# A nanobody against a PDZ domain-containing protein from Georhizobium profundi

Target sequence: MAKLVMRELIDRGEIERGQLGVTIQDVTPDLAEALGLDRPEGALVNQVAAGSPAETAGIRASDVIVGVDGEPVGRVADLKLHMGLARIGSQLQSYLVRNGDTMQLTAELTKPADQRLSVPADVPLLAGVVLEATDTGPSDAAGVRVADIDPDGPAGRAGLSVGDVIVSVDQQPVDAPNEVLSIARSSPNALLLQVMRDSGMIFIAIV

Starting nanobody, numbered sequentially like the target: EVQLVESGGGVVQPGGSLRLSCVASRIISKISVIAWYRQTPGNQRDWLATIDSDGSPYYADSVKGRFTVSRDNAKNTVYLQMNSLRPEDTALYYCRDLVNGYWGQGTLVTVSS

Computed backbone of the complex, before any changes:
């Protein structure tokens, strides 16, 4: 209850937030060694949403973000905190490592509605799904559209289809692709989706 | 070997000022993002300020308005000007190459009456 209310206030309430359009994970010691980093710090980029500020800025999968706007990023939580305060249309300076090369890339942040996101491997129940925010014009309710789907993946077999608009995951409202992923990571064995389809709302359970 | 060397620490009265320097032993990389941290005994290092490769400064709220970070690329040096110092600013101060991860050895600042 309290977690859902806080998320709803943050995402719908007093703060208009820009989004970068990446999925990220912490850098483990094994990942740091494999990536040639001296320490297990930073946010490893898993995927970059098509049409996102990250894609336009040149951020790629396997990049390790080690700082944003001068602030160090030691863990994913540091980046999420910074992004929770970021404004639409602002510039984000990212500092990252790619194949041992150092880079500073600038992204212009947009609303989540301008982003597509392929579901990463750490959410296997949604494997093969591509998410995008709906058109969020002034009068529209928020939701997350299925832009593409592997019909043979778990979600496709459960009845999720291209064009469905996900309005809640595990009874928590969502209006951005990253919110779907955030909730899905906490429920690895099953997901309960509420989706809007042509003529009404349905529930889809993915196991 | 690439090393960052801090200097300029010392003992100062409350309300006083110090200027710390961070000198790279050689050019570390084309991208040079230098951050300042401080550490008190038994605590983690706290981020204070960063100056990125285009000279843009960034500050933690705890020091904004009192500390100023700057760089002199000709001398391969980054400075931290600390004004209006308080006893709570007593700490070991480090510079770090944020992108490459190298730490300096630290310079001690003591603010005492």
């Amino acid at each position: 209850m309290a977690k859902l209310v806080m998320r709803e206030l943050i995402d719908r309430g007093e703060i208009e937030r820009g989004q970068l359009g990446v999925t990220i994970q912490d850098v483990t010691p094994d990942l740091a060694e494999a990536l040639g980093l001296d320490r297990p710090e930073g946010a490893l980029v898993n995927q970059v949403a098509a049409g996102s500020p990250a894609e336009t800025a040149g951020i790629r999968a396997s990049d390790v973000i080690v700082g944003v706007d001068g602030e160090p990023v030691g863990r994913v939580a540091d980046l999420k905190l910074h992004m929770g305060l970021a404004r639409i249309g602002s510039q984000l300076q990212s500092y990252l490592v790619r194949n041992g090369d150092t880079m500073q890339l600038t992204a212009e942040l947009t609303k989540p509605a301008d982003q597509r996101l392929s579901v990463p491997a750490d959410v296997p129940l949604l494997a093969g799904v591509v998410l995008e925010a709906t058109d969020t014009g002034p009068s529209d309710a928020a939701g997350v559209r299925v832009a593409d789907i592997d019909p043979d993946g778990p979600a496709g077999r459960a009845g999720l289809s291209v064009g469905d608009v996900i309005v809640s995951v595990d009874q928590q409202p969502v209006d951005a692709p990253n919110e779907v992923l955030s909730i899905a990571r906490s429920s690895p064995n099953a997901l309960l989706l509420q989706v809007m389809r042509d003529s009404g709302m349905i529930f889809i359970a993915i196991v | 070997e690439v090393q960052l060397v801090e200097s300029g620490g010392g003992v100062v009265q409350p309300g006083g000022s110090l200027r710390l320097s961070c000198v790279a032993s050689r050019i570390i990389s084309k991208i040079s993002v230098i951050a300042w941290y401080r550490q008190t005994p038994g605590n983690q290092r706290d981020w204070l300020a960063t100056i990125d490769s285009d000279g843009s400064p960034y500050y933690a709220d705890s020091v904004k308005g009192r500390f100023t970070v700057s760089r002199d690329n000709a001398k391969n040096t980054v400075y931290l000007q600390m004004n209006s110092l308080r006893p709570e600013d007593t700490a070991l101060y480090y510079c770090r190459d944020l992108v490459n991860g190298y730490w300096g050895q630290g310079t001690l600042v003591t603010v005492s009456s």

Structures and outcomes are computed, not measured, with each substitution's effect inferred from how a prediction model rates the interface.

## CDR3 and CDR2 at the target's loop and strands

Problem: Binder L98, in CDR3, rests on target loop residue P72. What does L98F do?

Solution: It is predicted to be strongly deleterious, so the starting design remains the reference. No reliable pose emerges, perhaps because the ring fits less well than leucine.

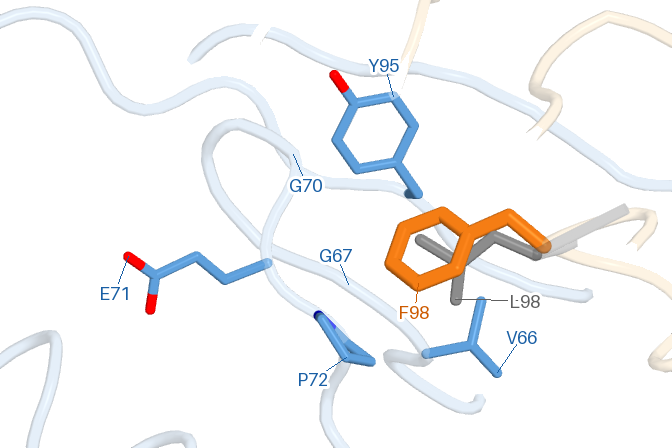
L98F near target P72 and Y95, with the old side chain gray, the new one orange and target residues blue. Only one of the repeated predictions is pictured each time, with dashes for its possible hydrogen bonds; the text goes by what most predictions agree on, which may be fewer bonds.

Problem: What if L98G removes the binder side chain that meets target P72?

Solution: This candidate is a far poorer predicted binder, with no dependable placement. Glycine probably gives up useful nonpolar contact and loosens the loop.

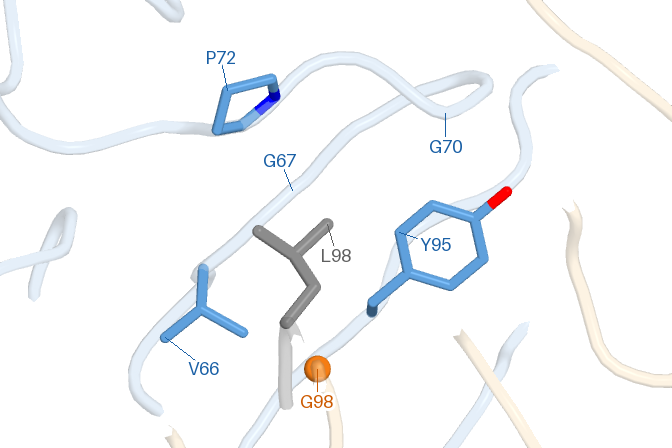
L98G overlaid on the reference pose, near target P72 and Y95.

Problem: Binder S53, in CDR2, hydrogen-bonds to target Q104, while L98 contacts P72. How does S53T with L98M fare?

Solution: The pair is expected to reduce affinity sharply, and the pose is uncertain. Flexible methionine may replace leucine poorly, but threonine could also be responsible.

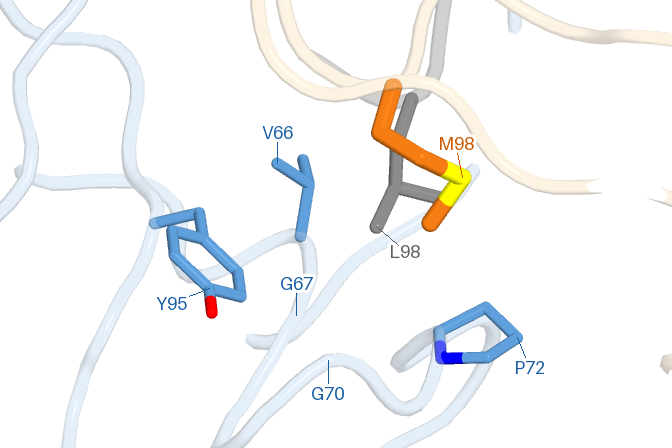
L98M overlaid on the reference pose, near target P72 and Y95.

Problem: Binder V99, in CDR3, lies against target T102, and S53 bonds to Q104. What follows from S53I with V99Y?

Solution: The combination is predicted to be beneficial and becomes the reference. Y99 spans target strand residues V66, Y95 and T102, while I53 only grazes Q104. Binder Y58 gains a hydrogen bond to target Y95 and L98 now touches that ring, although binder I31 leaves T102. Broader coverage of the strands plausibly outweighs the lost serine bond, but neither substitution is tested alone.

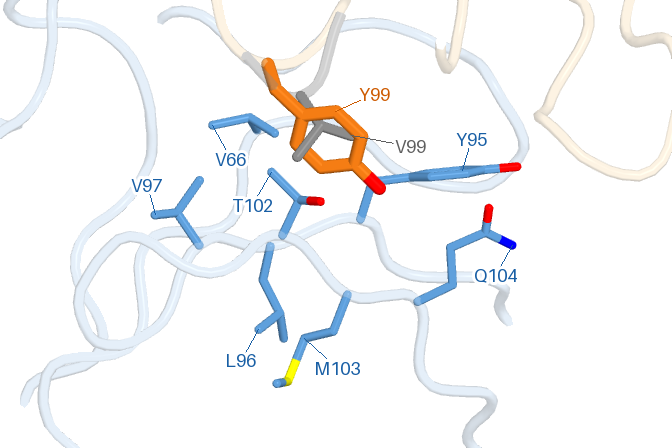
V99Y beside target V66, Y95 and T102.

Problem: Binder L98 now touches both P72 and Y95 on the target. How does L98F behave in this setting?

Solution: It is inferior by the score and is not kept. F98 retains both partners and adds target V66, G67, G70 and E71. The wider contact does not explain the decline, though the ring may be a strained fit.

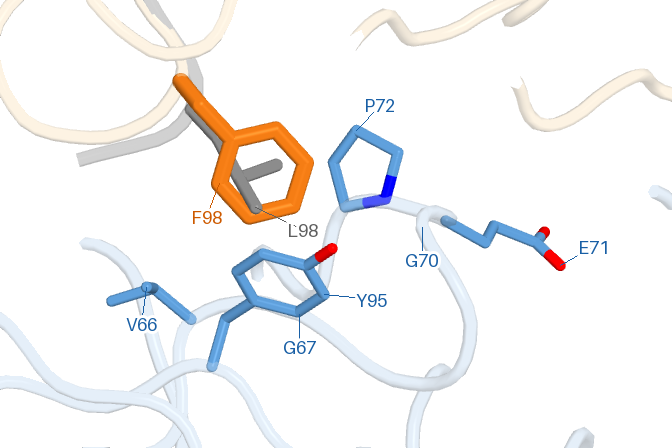
L98F among target V66, G67, G70, E71, P72 and Y95.

Problem: In CDR3, binder N100 only brushes target D38, while L98 sits on P72 and Y95. What about L98F with N100K?

Solution: Affinity is expected to fall. F98 makes the same broad contacts, and binder framework residue Y37 loses touch with P72. K100 hardly reaches D38, so the opposite charges apparently offer little compensation.

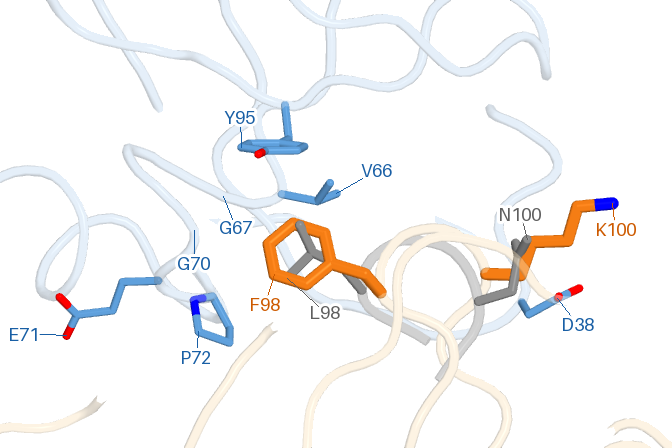
L98F and N100K with target D38, P72 and Y95.

Problem: Binder L98 contacts target P72 and Y95, and N100 skims D38. What happens with L98W and N100R?

Solution: The candidate is a much poorer predicted binder and lacks a trustworthy pose. Tryptophan may be too bulky where phenylalanine already fares poorly, though arginine's share is unknown.

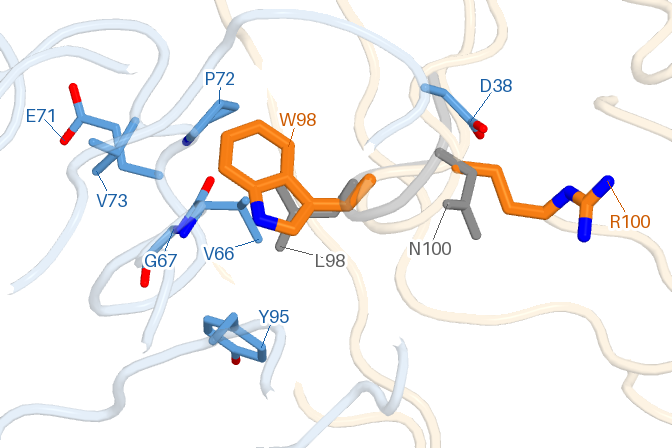
L98W and N100R overlaid on the reference pose, near target D38, P72 and Y95.

## The surroundings of target Y95 and G70

Problem: Binder V33 (CDR1) and D52 (CDR2) both press against target Y95, and D52 also hydrogen-bonds to it. What is the effect of V33T with D52N?

Solution: Together they are predicted to be highly deleterious, leaving the binding mode unresolved. Both preserve shape, but threonine adds polarity and asparagine removes a charged acceptor. Either might disturb the contact with Y95.

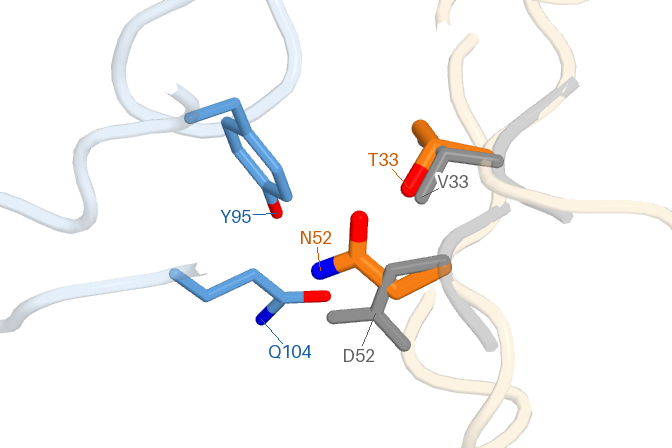
V33T and D52N overlaid on the reference pose, near target Y95 and Q104.

Problem: Binder Y99 covers target V66, Y95 and T102, beside L98 on P72 and Y95. How does L98F with Y99F compare?

Solution: It is a poorer predicted binder. F99 keeps the tyrosine's packing partners, and F98 again spreads across V66, G67, G70 and E71. Binder F98 and G101 gain backbone hydrogen bonds with target R39, but binder Y58 loses its bond to Y95. Since L98F alone is already unfavorable, the missing hydroxyl cannot be singled out.

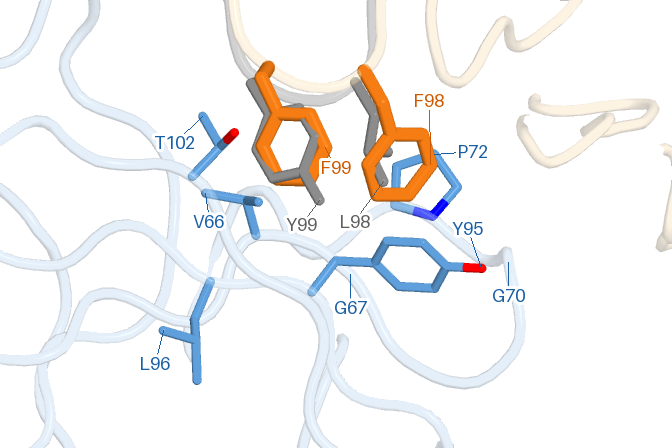
L98F and Y99F against target V66, P72, Y95 and T102.

Problem: Binder L98 and Y99 jointly cover target V66, P72, Y95 and T102. Where do L98T and Y99S lead?

Solution: A large loss of affinity is expected, and no credible pose appears. Two small polar side chains probably leave this largely nonpolar patch poorly covered.

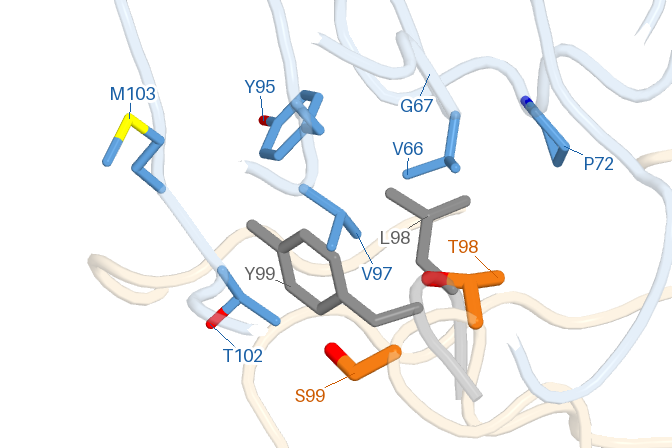
L98T and Y99S overlaid on the reference pose, near target V66, P72, Y95 and T102.

Problem: Binder T50, in CDR2, touches target G70 and hydrogen-bonds to its backbone, while Y99 lies on V66, Y95 and T102. What comes of T50I with Y99D?

Solution: The candidate is far inferior by the score and cannot be placed reliably. Isoleucine has no hydroxyl for that bond, and aspartate brings charge to a ring's packing site. Either could be costly.

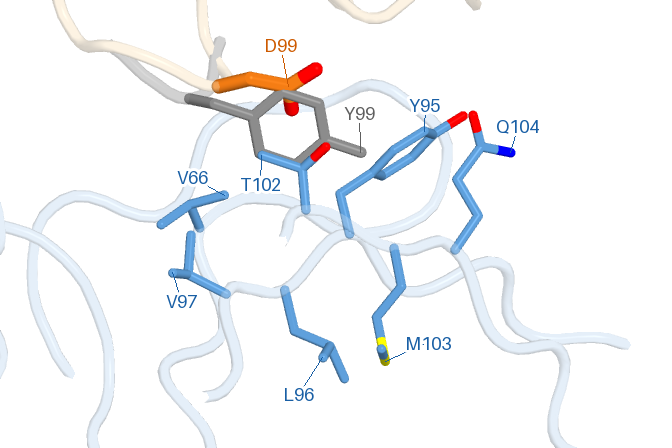
Y99D overlaid on the reference pose, near target V66, Y95 and T102.

Problem: Binder Y58, in CDR2, lies along target D69 and G70 and bonds to Y95, while N100 grazes D38. How do Y58R and N100D perform?

Solution: They are predicted to be strongly deleterious, with an indeterminate pose. Arginine may not reproduce the ring's packing, and aspartate might repel D38. Their effects cannot be separated.

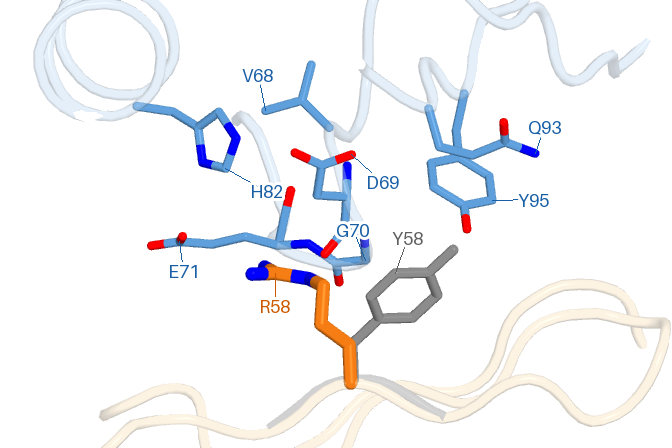
Y58R overlaid on the reference pose, near target D69, G70 and Y95.

## CDR1

Problem: Binder K30 has no consistent contact with the target. What does K30R change?

Solution: Although the charge is preserved, affinity is expected to drop steeply, and the pose becomes unreliable. The contacts offer no explanation.

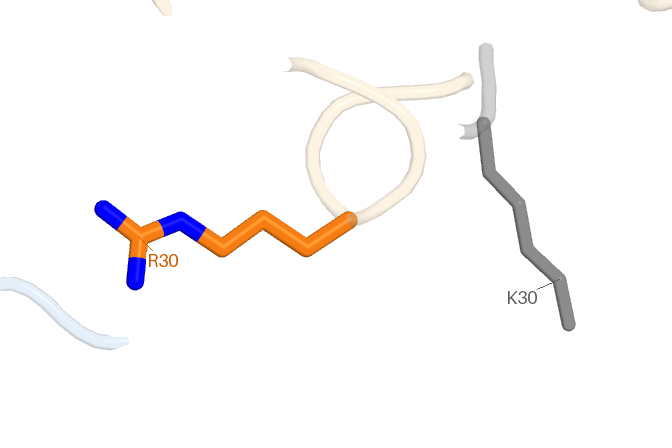
K30R overlaid on the reference pose, with no target residue close enough to draw.

Problem: Binder I31 has no stable target partner in the reference. How does I31K fare?

Solution: It is a far poorer predicted binder. K31 finds no lasting partner either, so direct contacts do not account for this. Isoleucine might help shape CDR1.

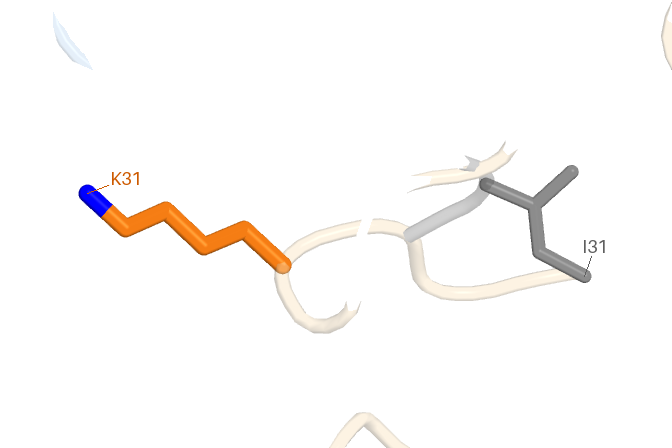
I31K with the reference binder overlaid on the new pose and no target residue close enough to draw.

Problem: Binder A35 just reaches target P72. What does A35V do?

Solution: It is expected to enhance affinity, and this candidate becomes the reference. V35 settles against P72, and binder L98 gains contact with target V66. The two extra methyl groups likely fill a small gap beside the proline.

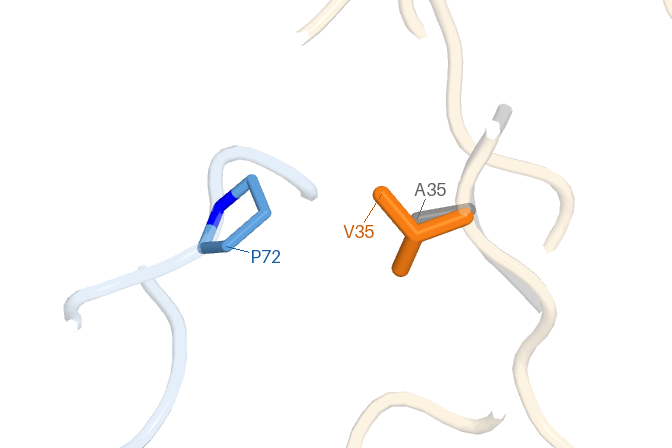
A35V next to target P72.

Problem: Binder V33 sits against target Y95. What is the result of V33F?

Solution: It is much inferior by the score and is not kept. F33 still touches Y95, but binder D52 loses its packing against Y95 and its hydrogen bonds to target Y95 and Q104. The larger ring probably crowds the aspartate out.

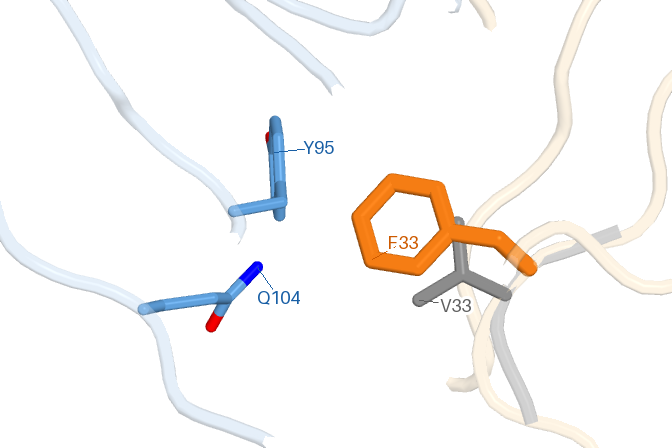
V33F beside target Y95 and Q104.

## The whole interface

The best design carries A35V, S53I and V99Y. It is a far better predicted binder than the start, and its interface is modelled with confidence.

Its sequence is: EVQLVESGGGVVQPGGSLRLSCVASRIISKISVIVWYRQTPGNQRDWLATIDIDGSPYYADSVKGRFTVSRDNAKNTVYLQMNSLRPEDTALYYCRDLYNGYWGQGTLVTVSS

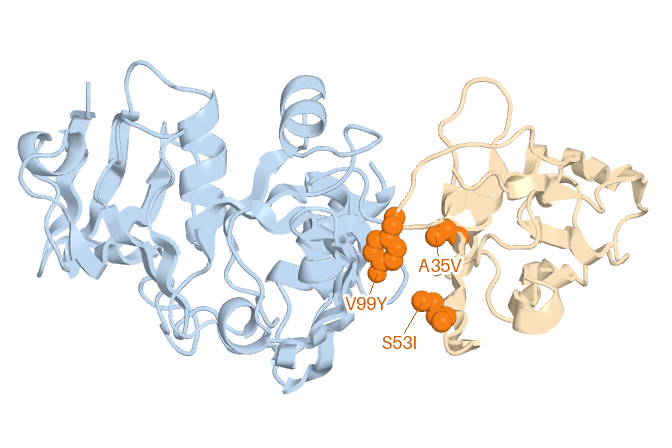
The final complex, with the target pale blue, the binder pale orange and side chains that differ from the start as orange spheres.

The predictions favor closely fitted nonpolar coverage of target V66, P72 and Y95. On the binder, that means leucine at 98, valines at 33 and 35, and tyrosine at 99, whose benefit is seen only together with I53. Framework residues Y37 and W47 also meet P72, though neither is varied.

Around this patch, the favored design keeps polar partners: the hydroxyl of binder T50 for the backbone of target G70, D52 for Y95 and Q104, and Y58 for Y95. Binder R96 forms a salt bridge with target E41 despite the like charge of nearby R39, which bonds to the backbone of binder G101. None of these polar residues is tested alone.

The predictions argue against aromatic rings at binder positions 33 and 98, glycine at 98, and combinations that put small polar residues at 99. Charged residues at 100 appear only in poorer candidates, always with another substitution. Binder K30 and I31 are best retained despite their lack of steady target contact.